# Questions for a Helix-Turn-Helix Surface

Target, a helix-turn-helix domain-containing protein from Synechococcaceae: MVAGLSCLTPERVPSPGELLRTELERRGWSQSKLALLCGVSMTTVNRVISNRRGITPRLDAVLHRVLGSEPGYWLACNQRYRRSLGVRSAG
Starting binder, a minibinder of 69 residues: QSPMIRYLMRRYLRWAGRNNEKDAEDEEEARARARARARREEEIGEEGAREEAREMRRIHRMLVRYLLQ

Predicted complex (target, then binder):
């Protein structure tokens, strides 16, 4: 047991917003640039980044095209995160 | 960064904030966008709104190509 280091196993499940923020930082992209490339509103991007909304299949499809992820990657991230919180995925 | 590109991005994003209702997550957001669209349509007319949408789609395609190079 490594309780004091709980977490050398540690990767808590990152939220989709955290993963997306990290990807934008890696690319040097503003939220405005992402919104434009995805063809979605700034409100949508801001709410995803701040974890105030989830990833829909439509949003996954545009993120796949824009960021080069596998289809379904962002949906899967959302589902894993929701499961880690003890809730069933709602959307 | 080109001032023209910044200008076109701002124009597109303002339009998209009114018009991308399909990505709204709930009814409150959808209604707020619908109100903004109605206000714009009152300002420029139904034909004006259609022409604006066509122009914004052209601008969006150009910006995407430019930004993904």
């Amino acid at each position: 047991m490594v309780a004091g280091l709980s977490c050398l196993t540690p990767e808590r499940v990152p939220s989709p917003g955290e993963l997306l923020r990290t990807e934008l930082e890696r690319r040097g992209w503003s939220q405005s640039k992402l919104a434009l490339l995805c063809g979605v509103s700034m409100t949508t991007v801001n709410r995803v980044i701040s974890n105030r909304r989830g990833i829909t299949p439509r949003l996954d499809a545009v993120l796949h095209r824009v960021l080069g992820s596998e289809p379904g990657y962002w949906l899967a991230c959302n589902q894993r995160y929701r499961r880690s919180l003890g809730v069933r995925s709602a959307g | 960064q080109s001032p023209m590109i910044r200008y076109l991005m701002r124009r597109y994003l303002r339009w998209a904030g009114r018009n991308n209702e399909k990505d709204a997550e709930d009814e409150e957001e959808a209604r707020a966008r619908a109100r903004a669209r109605a206000r714009r349509e009152e300002e420029i007319g139904e034909e004006g709104a259609r022409e604006e949408a066509r122009e914004m789609r052209r601008i969006h395609r150009m910006l995407v190509r430019y930004l993904l190079q």

Helix-turn-helix domains are best known for binding DNA. Structures and outcomes alike are computed here, not measured, so experiments could disagree.

The site has two characters. One part is greasy: the target's L36 and L37, with S32, K33 and A35 close by. The other is polar and positively charged: S41 and T44, then R47, R53 and R58. The binder lays helix 1 and helix 3 over the greasy part, with M9, Y12, L13, L63, L67 and L68. Its loop, residues 20 to 25, and the start of helix 2 face the polar part, where E29 forms a salt bridge with R47. Each mutant below is built on the running best, which at first is the starting design.

## The helices around L36

Problem: M9 sits on the binder's helix 1 and packs against the target's S32 and L36. What is M9E likely to do to binding?

Solution: Likely nothing, by the model's estimate, and the running best stays as it was. E9 still packs on L36 but loses S32. Perhaps this spot tolerates a charge because the remaining contact is enough.

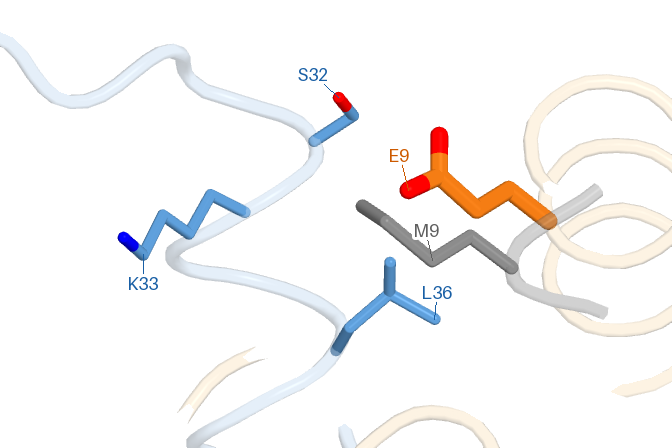
Close-up of M9E, with the old side chain in gray, the new one in orange and the target's S32, K33 and L36 in blue. Each close-up shows one of several predicted models, with close polar atoms joined by dashes; a bond that most other predictions lack is treated as absent in the text.

Problem: H60, on helix 3, uses its side chain to hydrogen-bond the backbone of the target's L36. In the computational model, does H60F tighten or loosen the complex?

Solution: It loosens the complex, so the change is dropped. The model gives F60 no position we can trust. A likely reason is that phenylalanine's side chain cannot make the hydrogen bond that histidine made.

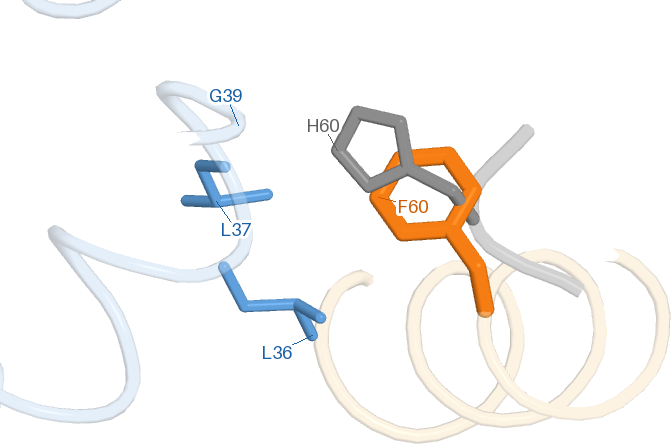
Close-up of H60F beside the target's L36, L37 and G39.

Problem: Now two changes together, L13V and R33I. L13, on helix 1, packs on S32, A35 and L36; R33, on helix 2, hydrogen-bonds S41 and T44. Tighter or looser binding?

Solution: Looser, the model predicts, and the running best stands. Neither new side chain is placed reliably. Valine is smaller than leucine and may fill the greasy surface less well, but this pair cannot tell us which change did the harm.

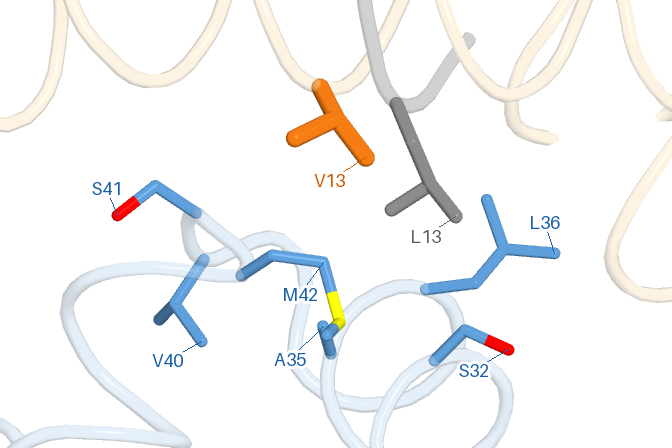
Close-up of L13V, with the target's S32, A35, L36, V40, S41 and M42.

## The loop facing R53 and R58

Problem: Three loop changes arrive at once: K22R, D23E and E25K. K22 only grazes the target's R58. D23 hydrogen-bonds T44 and the backbone of S41 and packs on V40, while its own backbone bonds R53. E25 packs on R53 and bonds the backbone of G54. What would you expect if all three were applied and then tested against the target?

Solution: Expect weaker binding, likely; the mutant is set aside. None of the three new residues has a dependable modelled position. E25K puts a positive charge where a negative one lay against R53, which is a plausible source of trouble, though the trio does not isolate it.

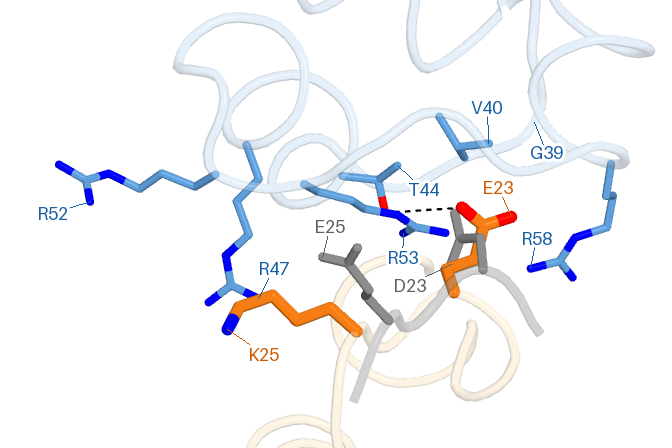
Close-up of D23E and E25K, with the target's G39, V40, T44, R47, R52, R53 and R58.

## Helix 3 over L37, and the loop's edge

Problem: L67, near the end of helix 3, packs on the target's K33, L36 and L37. Is L67V harmful or helpful to the complex?

Solution: Neither; the prediction is roughly neutral, and L67 stays. V67 keeps K33 and L36 but loses L37, as a smaller side chain might. Elsewhere, D23 gains packing on T44 while L13 loses L36.

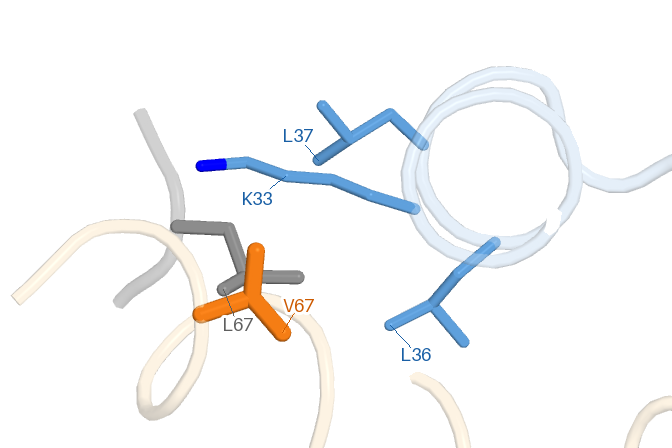
Close-up of L67V against the target's K33, L36 and L37.

Problem: Consider E21D, in the loop, with E41A, on helix 2. Neither original residue has a steady contact with the target. What is the pair likely to do to binding?

Solution: Likely enhance it, according to the model, and both changes join the running best. Yet neither D21 nor A41 gains a steady contact, so the contacts do not explain the improvement, nor can we divide the credit.

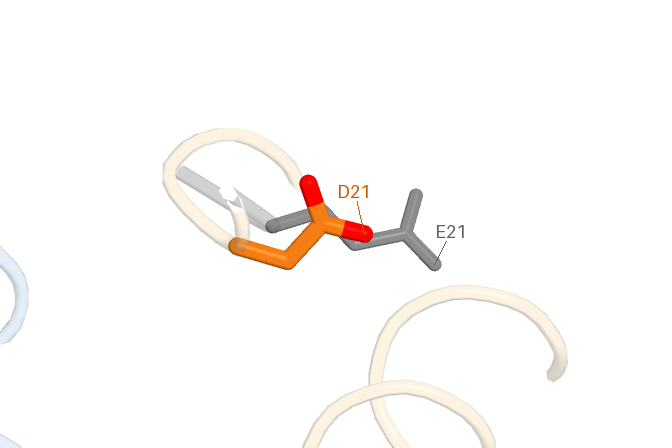
Close-up of E21D, with no target residue near enough to be drawn.

Problem: L68, the neighbor of L67, packs on the target's L37. In the computational model, does L68F tighten or loosen the complex?

Solution: It loosens the complex, and L68 is kept. F68 has no reliable modelled position. Phenylalanine is bulkier than leucine, and perhaps the space here does not suit it.

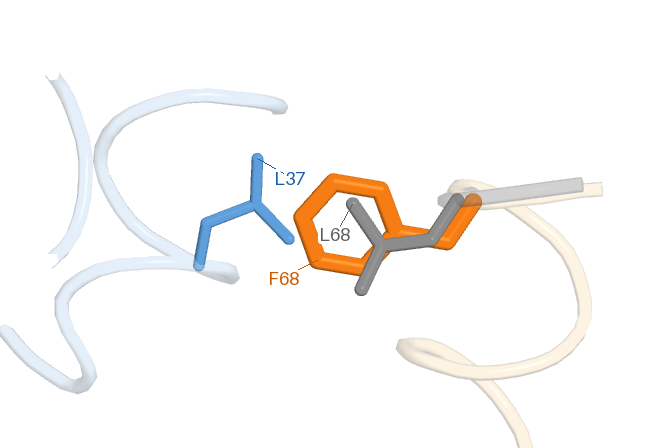
Close-up of L68F beside the target's L37.

## From R58 across to K33

Problem: Three changes span the interface: K22R, H60Q and L67F. K22 now packs on R58, H60 still bonds the backbone of L36, and L67 packs on K33 and L36 while its backbone bonds K33. Tighter or looser binding after all three?

Solution: Tighter, the model predicts, and all three are carried forward. R22 still packs on R58, despite the like charges. Q60 keeps the bond to L36's backbone. F67 loses its backbone bond to K33 but packs on L37 as well as K33 and L36, perhaps thanks to its larger aromatic side chain. The credit belongs to the set.

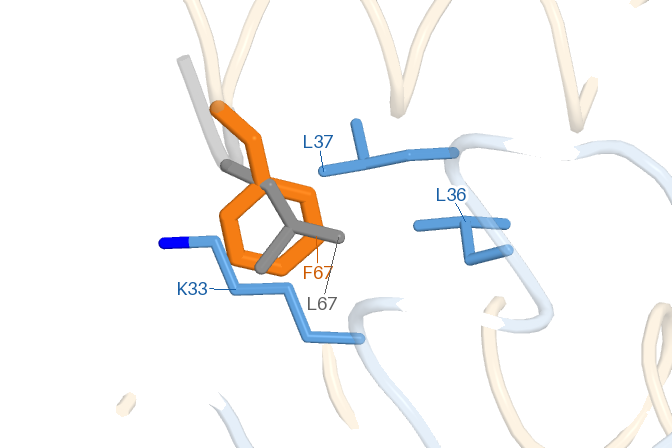
Close-up of L67F over the target's K33, L36 and L37.

Problem: L13V returns, this time alone. In the running best, L13 packs on S32, A35 and M42. What would you expect if it were tested against the target?

Solution: Expect weaker binding, probably, so leucine stays. V13 keeps only M42. With no companion to blame, the loss traces to this change, and valine's smaller size is the likely reason.

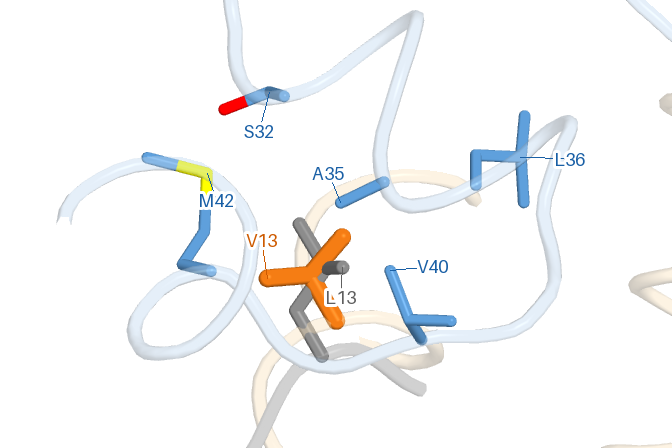
Close-up of L13V, with the target's S32, A35, L36, V40 and M42.

Problem: Next come D21E, R22E and F67L. D21 has no steady contact, R22 packs on R58, and F67 packs on K33, L36 and L37. Is this trio harmful or helpful to the complex?

Solution: Harmful, in the model's view, and none is kept. E21 still touches nothing steadily, and L67 packs on the same residues F67 did. The visible change is at E22, which now only grazes R58 despite its opposite charge. That may be part of the loss, but the three came together.

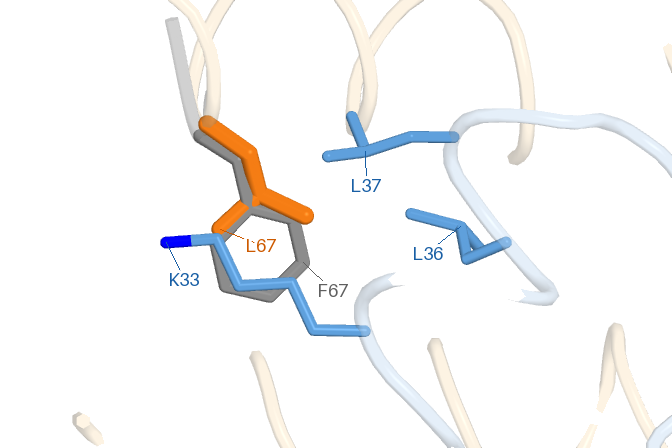
Close-up of F67L with the target's K33, L36 and L37.

## The polar side, S41 to T56

Problem: R33, on helix 2, hydrogen-bonds the target's S41. What is R33H likely to do to binding?

Solution: Likely enhance it, the model says, and H33 enters the running best. H33 itself has no steady contact. Instead D21 now packs on V40 and hydrogen-bonds S41, both side chain and backbone, while D23 loses T44. Perhaps the smaller histidine leaves D21 freer to serve S41.

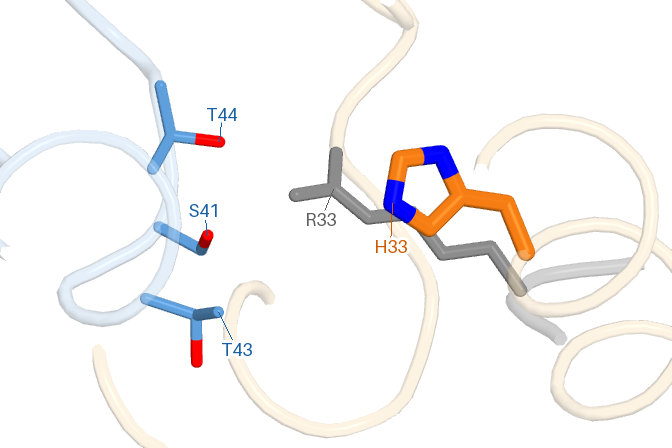
Close-up of R33H near the target's S41, T43 and T44.

Problem: Take L13Y with A24S. L13 packs on S32 and A35; A24, in the loop, lies lightly against R53 and T56. In the computational model, does the pair tighten or loosen the complex?

Solution: It loosens the complex, and by a wide margin; the running best is unchanged. Neither new residue settles into a believable position. Tyrosine is much bulkier than leucine and may not fit, but A24S shares the suspicion.

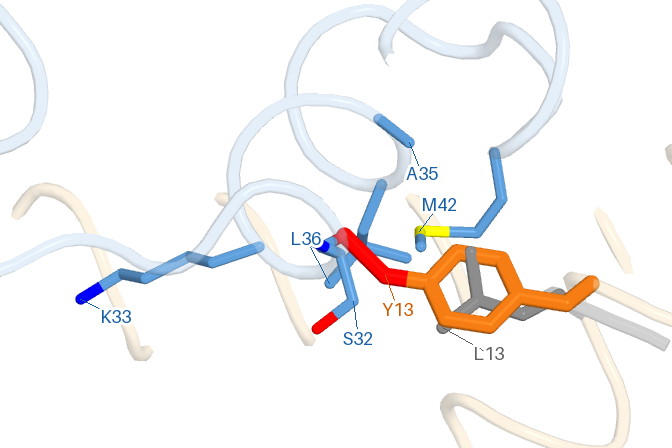
Close-up of L13Y, with the target's S32, K33, A35, L36 and M42.

Problem: R22 packs on the target's R58 and bonds it through its own backbone, with two positive charges close together. Tighter or looser binding after R22Y?

Solution: Tighter, by prediction, and Y22 is carried forward. It keeps both the packing and the backbone bond. The likely gain is an aromatic side chain against R58 without the like charge. L13 loses its packing on A35 along the way.

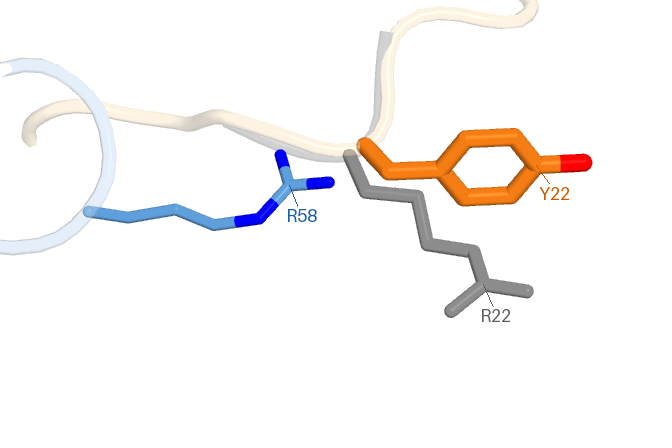
Close-up of R22Y against the target's R58.

Problem: A24 still lies lightly against R53 and T56. What would you expect if A24E were applied and then tested against this arginine-rich target?

Solution: Expect much weaker binding, likely, so alanine remains. E24 does form a salt bridge with R47, and L13 regains A35. But D21 loses V40 and the backbone of S41, and E25 loses its packing on R53. One new charge pair probably does not repay that disruption.

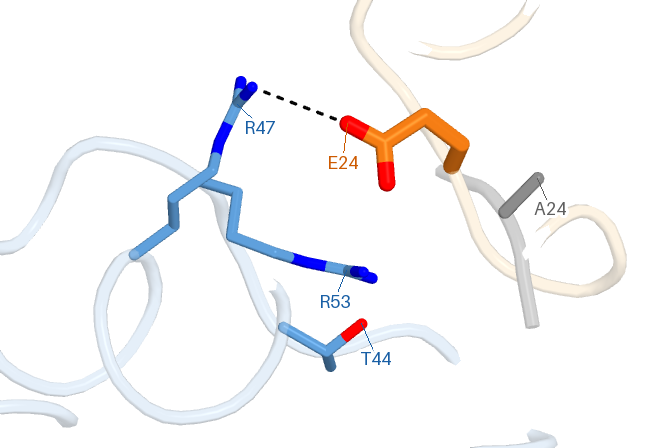
Close-up of A24E, with the target's T44, R47 and R53.

Problem: Two changes again, D23I and Q60L. D23 now forms a salt bridge with R53 and both bonds and packs on T56. Q60 bonds the backbone of L36 and packs on L36 and G39. Is the pair harmful or helpful to the complex?

Solution: Harmful, and severely so in the model; both originals stay. Neither replacement is placed with confidence. Both greasy side chains lack the polar groups that made those bonds, a likely reason, though the damage cannot be shared out.

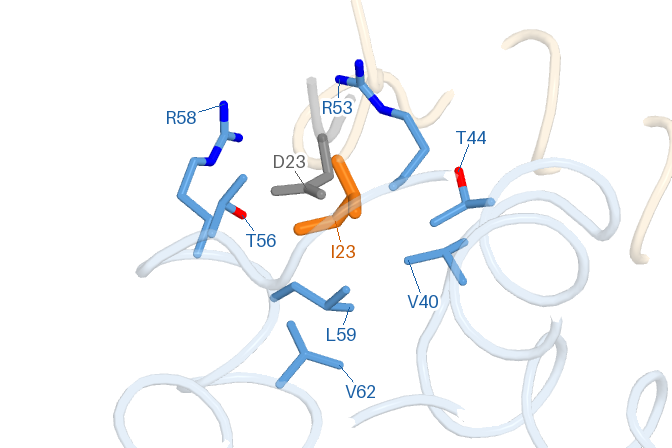
Close-up of D23I, with the target's V40, T44, R53, T56, R58, L59 and V62.

Problem: D21 now packs on V40 and S41 and hydrogen-bonds S41 and T44; L63, on helix 3, packs on L36. What is D21S with L63I likely to do to binding?

Solution: Likely diminish it, and greatly, by the model's reckoning; the running best holds. I63 still packs on L36, but S21 has no steady contact, perhaps because it is smaller and uncharged. L13 gains L36 while F67 loses it. The contacts point toward position 21, without proving it.

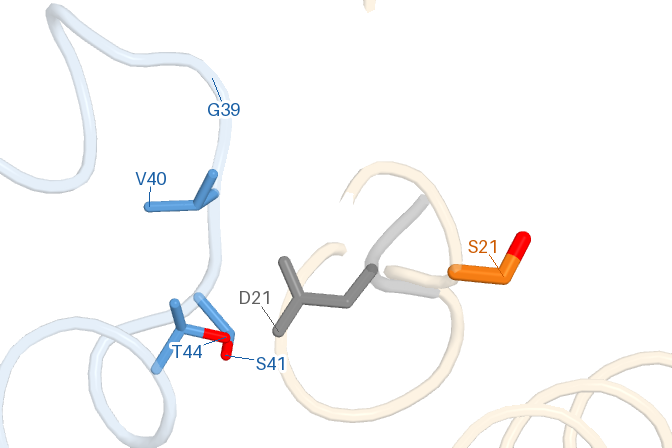
Close-up of D21S, with the target's G39, V40, S41 and T44.

## The whole interface

The overall best is the R22Y mutant, predicted to bind far better than the starting design. It carries E21D, K22Y, R33H, E41A, H60Q and L67F.

Best design: QSPMIRYLMRRYLRWAGRNNDYDAEDEEEARAHARARARRAEEIGEEGAREEAREMRRIQRMLVRYFLQ

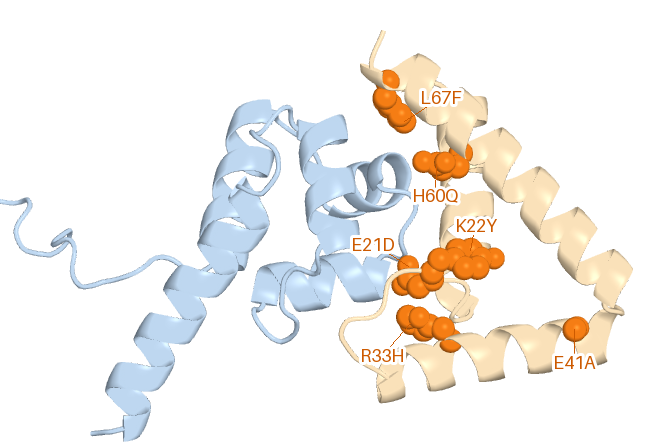
The whole final complex, with the target in pale blue, the binder in pale orange and the side chains that differ from the start shown as orange spheres.

So what does this target want from a binder? Over the greasy patch, the predictions favor leucine at 13: valine alone weakens the complex, and tyrosine fared badly in company. They favor leucine at 68 over phenylalanine. At 67 they lean toward phenylalanine, though only from combined changes, and valine did no better than leucine. Position 60 seems to want a polar side chain that can reach the backbone of L36; glutamine serves, and greasy replacements did not.

On the polar side, the predictions favor aspartate at 21 and 23, facing S41, T44, R53 and T56, though every test there came with other changes. They favor tyrosine at 22, against R58, and small alanine at 24, where glutamate alone is costly. Histidine at 33 beats arginine even without a steady contact of its own. E25 and E29 meet the arginines in the best design; E25K failed only in company, and E29 was never changed.

What to avoid, then, is trimming L13, crowding L68, placing greasy side chains where polar ones bond, and adding a charge that upsets its neighbors, even when it finds a partner.